Scientist: A phenylalanine on a helix stands out at this site, beside a hydrophobic strand and a loop bearing a lysine. The target is a CHAP domain-containing protein from a Flavobacteriales bacterium, possibly just one domain of it: MSLSRIIEAAENHFNAYQKDCSGYLKKVAGDLFIDLPNYNANGLYDYLAGSPEWENLGKGQAGMTLAVVRAFEGLLVVAAKKESGHGHVAIIVGVEKDGTPLGYWGSIAGIGKKNARLTNSWAKKKFADISYYAYLGVLV

The starting binder is this nanobody, numbered sequentially along its chain: EVQLVESGGGLVQAGGSLRLFCAASGFPDPDLPTAWLRQAPGKRREWVALILSDDNIIYADSVKDRFTISRDNAKNTVSLQMNSLKPEDTAIYFCARQRDRGGTLWGQGTQVTVSS

How do they meet?

Colleague: All structures and binding outcomes here are computed, with no affinity measurements behind them. That phenylalanine, target F72, contacts binder A35, L50, T104 and W106. Binder P33, L52 and Q98 meet the target's V95, while binder D29 and D31 form salt bridges with its K97.

Scientist: The first step changes D29→P and D31→E in CDR1, with R101→D and G102→L in CDR3. What happens?

Colleague: Computed binding drops sharply, and no reliable pose emerges. Proline cannot keep D29's salt bridge to target K97, which may matter. But the other changes alter D31's reach and two residues near target N115, so the cause is unresolved.

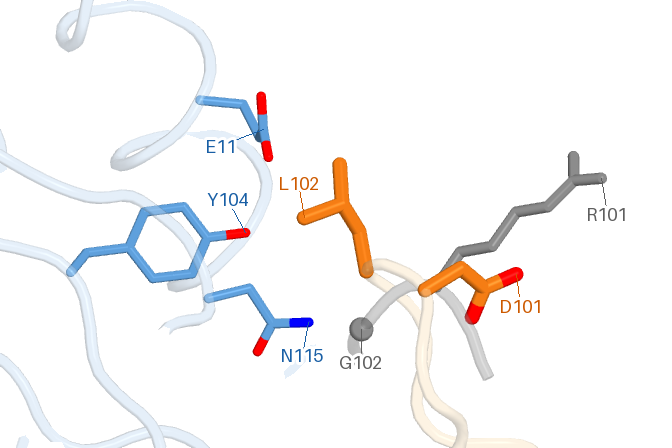
Binder G102→L and R101→D near target E11, Y104 and N115, with old side chains gray, new ones orange and target residues blue. These views use one predicted model apiece and draw its polar contacts as dashes; only those that persist from model to model count as bonds in the text.

Scientist: What about L52→E and S53→L in CDR2?

Colleague: A large predicted loss, with the binder's placement uncertain. L52 rests on target V95 and K97, while S53 only grazes K97. A charge beside valine could be costly, as could extra bulk at 53.

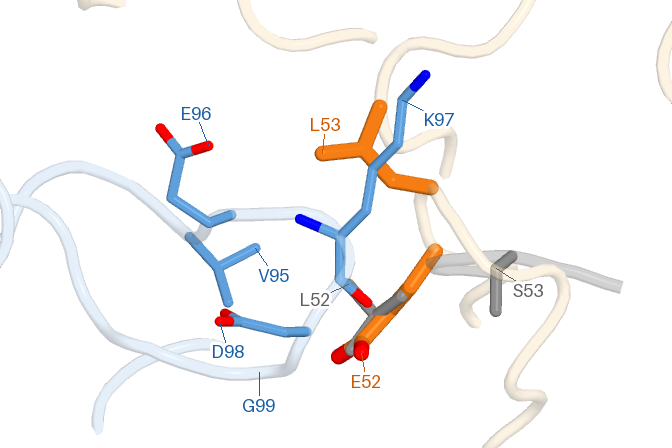
Binder L52→E and S53→L, overlaid on the earlier pose, near target V95 and K97.

Scientist: And D29→Y, A35→P, L50→V and L52→V together?

Colleague: Predicted affinity falls steeply, leaving no dependable pose. This removes a charge that pairs with target K97 and alters side chains against target F72 and V95. Proline might also distort the binder's strand.

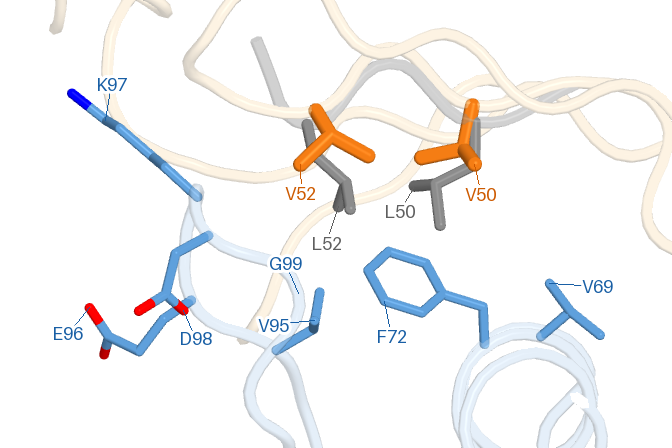
Binder L52→V and L50→V, overlaid on the earlier pose, near target F72, V95 and K97.

Scientist: Suppose the changes are L32→G, L52→F, I58→T and A96→V.

Colleague: Computed binding goes far down. Binder F52 keeps target V95 but loses K97, and T58, like the isoleucine, touches target T65. Binder positions 32 and 96 lose faint contacts with target K97 and F72, respectively. These modest shifts don't explain so large a drop.

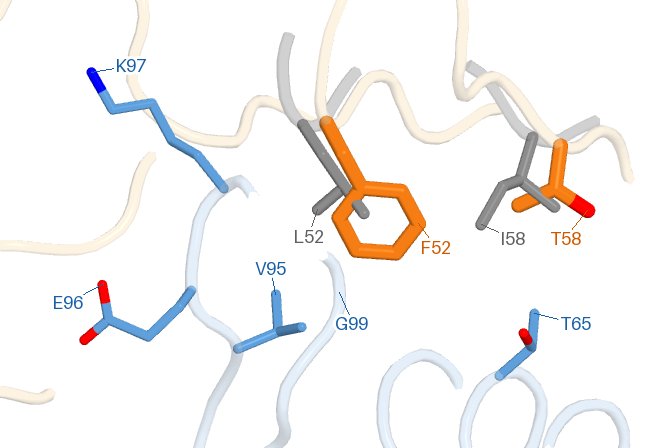
Binder L52→F and I58→T near target T65, V95 and K97.

Scientist: What does L52→V do alone?

Colleague: Predicted affinity is essentially unchanged. Valine reaches target V95 and K97 just as leucine does, so a smaller hydrophobic side chain seems sufficient. With no gain, the starting sequence remains the working design.

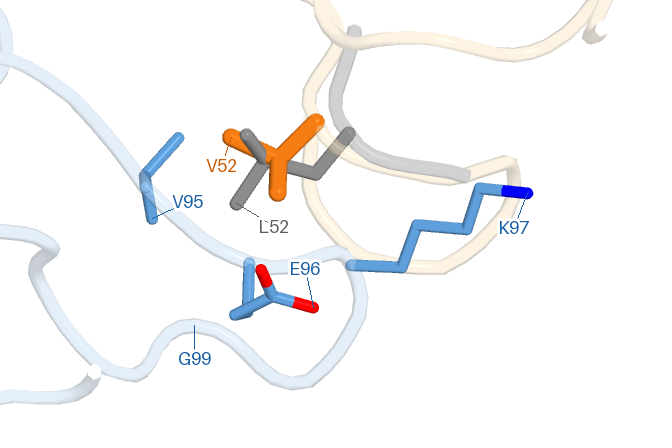
Binder L52→V beside target V95 and K97.

Scientist: How does L52→F fare with R101→H?

Colleague: The pair brings a large predicted loss and no trustworthy pose. L52 lies against target V95 and K97, whereas R101 just brushes target N115. Phenylalanine has now appeared in two losing variants, but never alone.

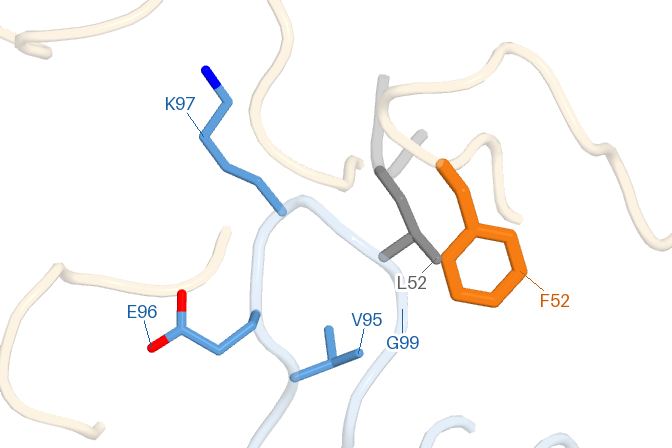
Binder L52→F near target V95 and K97.

Scientist: And P33→M by itself, in CDR1?

Colleague: Computed binding plunges, and the pose becomes uncertain. P33 sits against target V95. Methionine is also hydrophobic, but longer and more flexible, so I infer that proline's compact shape or backbone restraint matters.

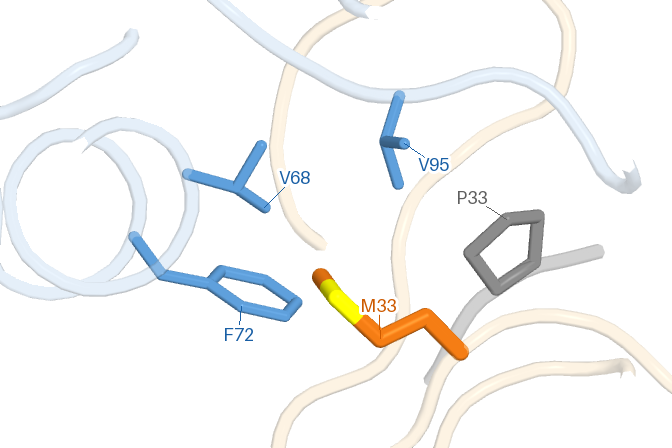
Binder P33→M near target V68, F72 and V95.

Scientist: What comes of L50→V, N56→K, I58→L and G103→S?

Colleague: Predicted affinity decreases greatly, without a credible pose. Binder L50 and I58 contact target F72 and T65, while N56 skims the target's K97 loop and G103 its I7. Shortening L50 or putting lysine near lysine could hurt, but neither is isolated.

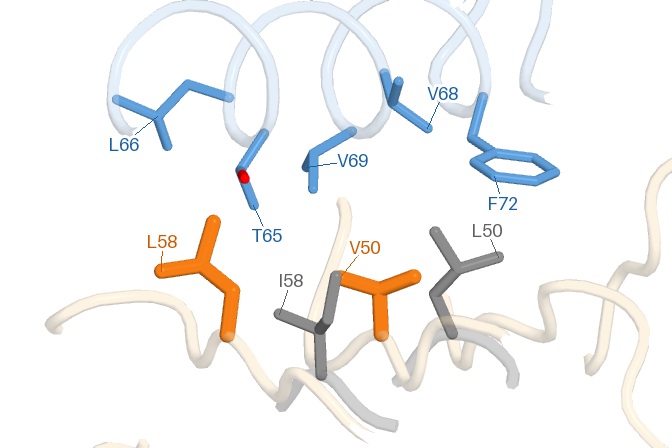
Binder L50→V and I58→L near target T65, V69 and F72.

Scientist: Take A35→T with G102→Q.

Colleague: That gives a predicted loss. Threonine still meets target F72, and binder 102 trades faint contacts with target I7 and N115 for one with S4. Binder Q98 gains contact with target F72 and a hydrogen bond to the target's V93 backbone, and binder D100 bonds to target N115. Those additions don't explain the decline, though a hydroxyl may suit the ring poorly.

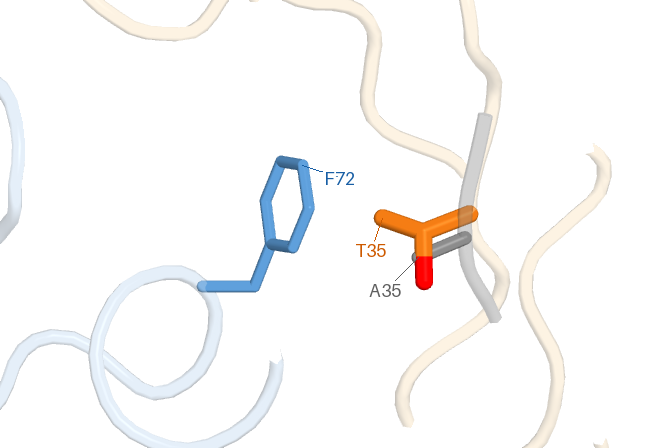
Binder A35→T beside target F72.

Scientist: What about P28→T and L52→Y?

Colleague: Computed binding holds about level, so neither is kept. Binder 28 makes no lasting contact either way. Tyrosine retains target V95 and K97 and adds G99. Binder Q98 and W106 gain contacts with target V95 and E73, respectively, while I58 leaves target T65. An aromatic ring can apparently fit at 52.

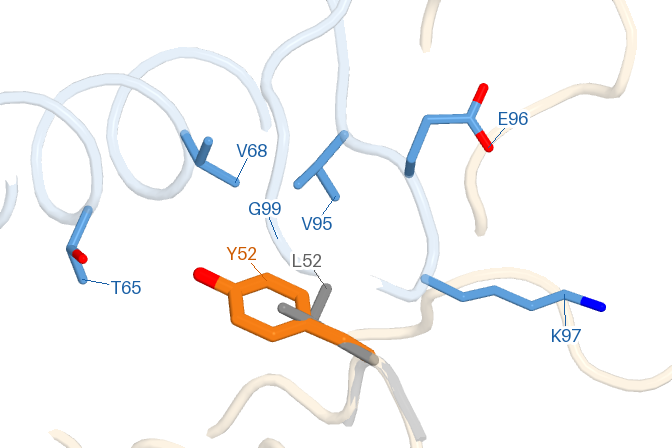
Binder L52→Y near target V95, K97 and G99.

Scientist: Now T104→F, in CDR3?

Colleague: Predicted affinity increases, and this becomes the working design. Threonine contacts only target F72, whereas phenylalanine also reaches L3, A71, V93 and G94. The ring probably fills a hydrophobic hollow between the helices and the strand. Binder A96 also settles against target F72, and binder W106 gains a hydrogen bond to that residue's backbone and contact with target G74.

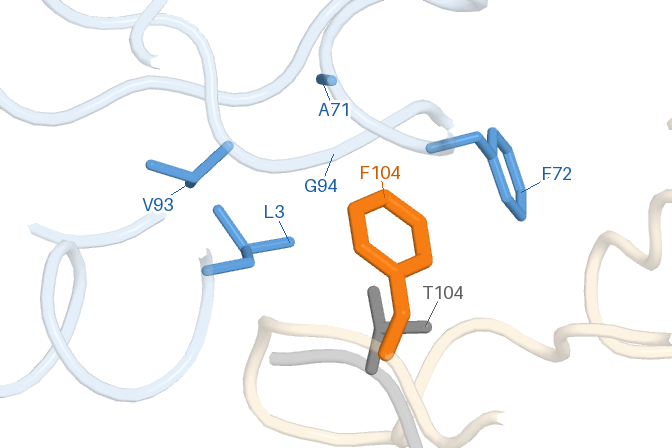
Binder T104→F among target L3, A71, F72, V93 and G94.

Scientist: From there, what do Q98→L and F104→I do?

Colleague: They cause a large predicted loss. Isoleucine keeps only target L3 and F72, and the recent gains at binder A96 and W106 vanish. Leucine touches target F72, G94 and V95 but cannot make glutamine's hydrogen bond to the V95 backbone. Hydrophobicity alone seems insufficient, though either change could dominate.

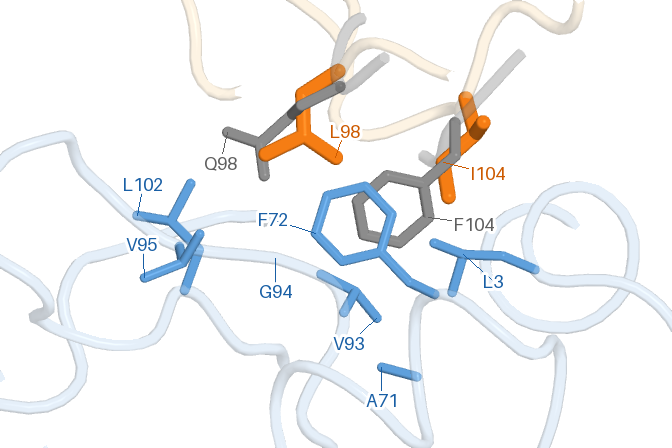
Binder F104→I and Q98→L near target L3, F72 and V95.

Scientist: And P33→G with L52→R?

Colleague: Computed binding goes down heavily, with no convincing pose. Both original residues lie against target V95 and K97. Glycine gives up proline's ring and rigidity, while arginine brings positive charge toward the lysine. Either could be responsible.

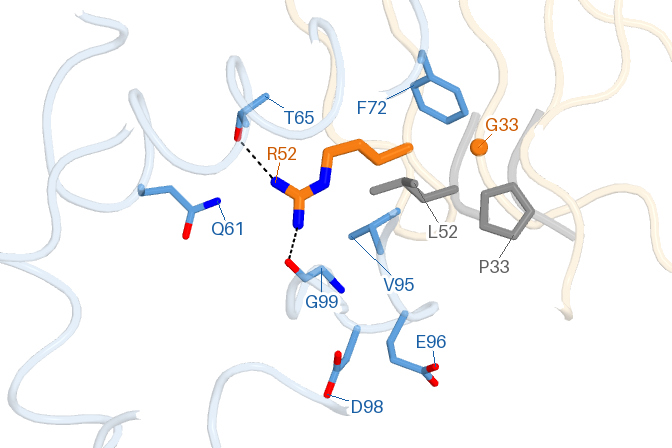
Binder L52→R and P33→G near target V95, E96 and D98.

Scientist: How about D54→E in CDR2 and G102→P in CDR3?

Colleague: A predicted gain, and both join the working design. Glycine only grazes target N115, but proline nestles against the target's I7, Y104 and N115. Binder 54 has no steady contact before or after, making proline the likelier contributor, perhaps also by stiffening the loop. The gain comes despite binder R44 losing a salt bridge to target E73, L52 leaving target K97, and Q98 leaving target G94.

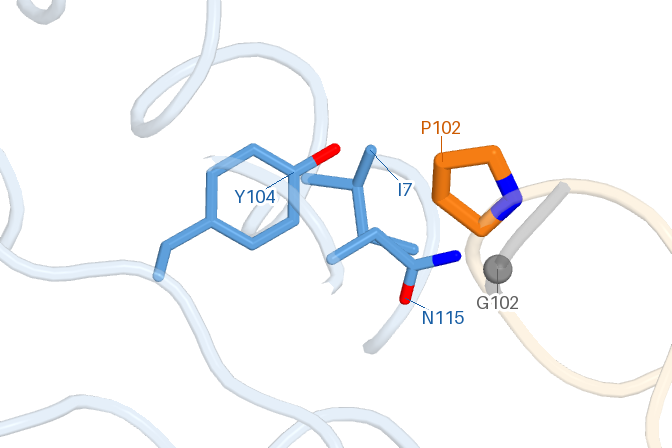
Binder G102→P beside target I7, Y104 and N115.

Scientist: What does A35→D do alone?

Colleague: Predicted affinity decreases sharply. Aspartate still touches target F72, but binder P33 loses target K97 and F104 loses target A71. Burying a carboxylate against the ring is probably costly. With the threonine variant, this suggests 35 prefers something small and nonpolar.

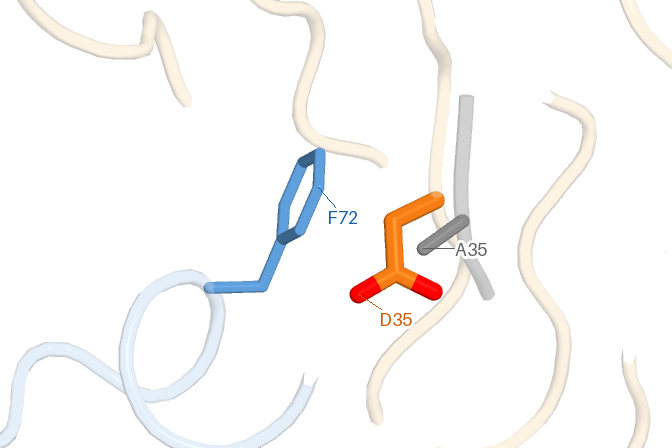
Binder A35→D beside target F72.

Scientist: Consider P28→D, P30→S, S53→G and R99→W, spread across the CDRs.

Colleague: Computed binding goes up, and all are carried forward. Serine at 53 only brushes target K97, whereas glycine makes a backbone-to-backbone hydrogen bond with it, perhaps through easier bending. The other changed positions lack steady contacts before and after. Binder P33 gains contact with target E96 and Q98 with target V95, while D31 loses its salt bridge to target K97 and F104 slips off target V93. No single change can claim the gain.

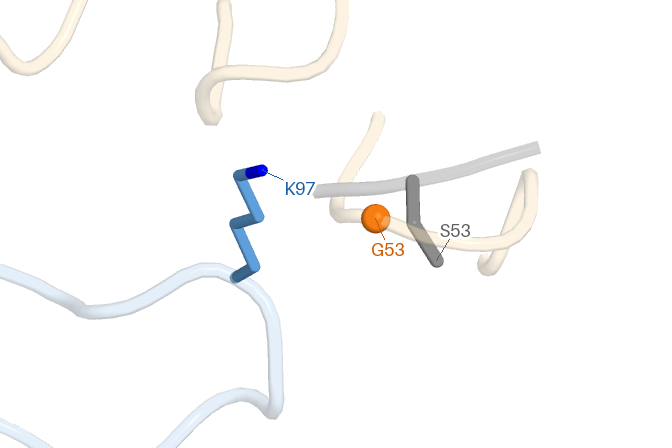
Binder S53→G beside target K97.

Scientist: And P33→K, L50→M, L52→Y and Q98→M?

Colleague: The predicted loss is large, and no pose is reliable. Lysine replaces a proline lying along target V95, E96 and K97. The methionines alter binder 50's contact with target F72 and remove the amide that bonds to the target's V95 backbone. Tyrosine at 52, facing V95, was tolerated earlier, so I suspect the others more.

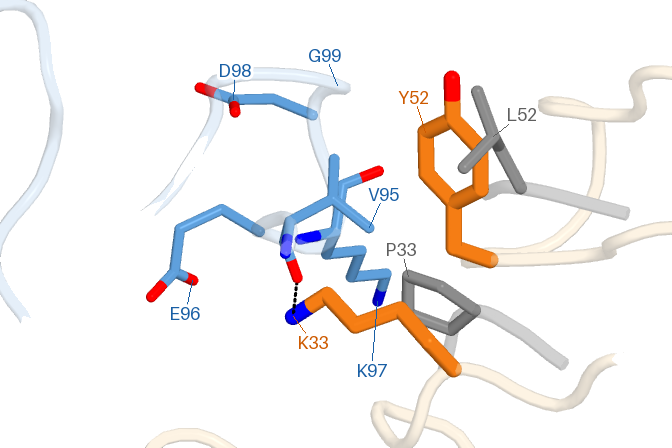
Binder P33→K and L52→Y near target V95, E96 and K97.

Scientist: Which design comes out best overall?

Colleague: The one carrying P28→D, P30→S, S53→G, D54→E, R99→W, G102→P and T104→F. Its predicted binding is far above the start's, with a confidently modelled interface: EVQLVESGGGLVQAGGSLRLFCAASGFDDSDLPTAWLRQAPGKRREWVALILGEDNIIYADSVKDRFTISRDNAKNTVSLQMNSLKPEDTAIYFCARQWDRPGFLWGQGTQVTVSS

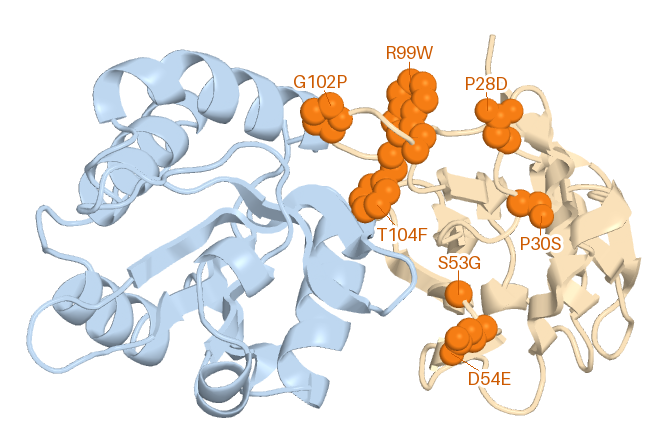
The final complex, with the target pale blue, the binder pale orange and side chains that differ from the start as orange spheres.

Scientist: So what does this target want from a binder?

Colleague: The predictions favor a fitted nonpolar surface around target F72. The clearest gain is phenylalanine at binder 104, reaching toward target L3, A71 and G94. Binder A35, L37, L50 and A96 complete that surface, with W47 against target V69 and E73, and I58 against target T65.

At target V95, they favor proline at binder 33 and glutamine at 98 for its hydrogen bond to the backbone. Binder 52 accepts leucine, valine or tyrosine. Target K97 pairs with aspartate at binder 29 and the backbone of glycine at 53, and proline at binder 102 covers target I7 and N115. The support for 29, 53, 98 and 102 comes only from combined changes.

The predictions argue most directly against a charge at binder 35 or replacing P33. Charged residues at 52, a shorter side chain at 50 and isoleucine at 104 also appear only in losing variants, though always alongside other changes.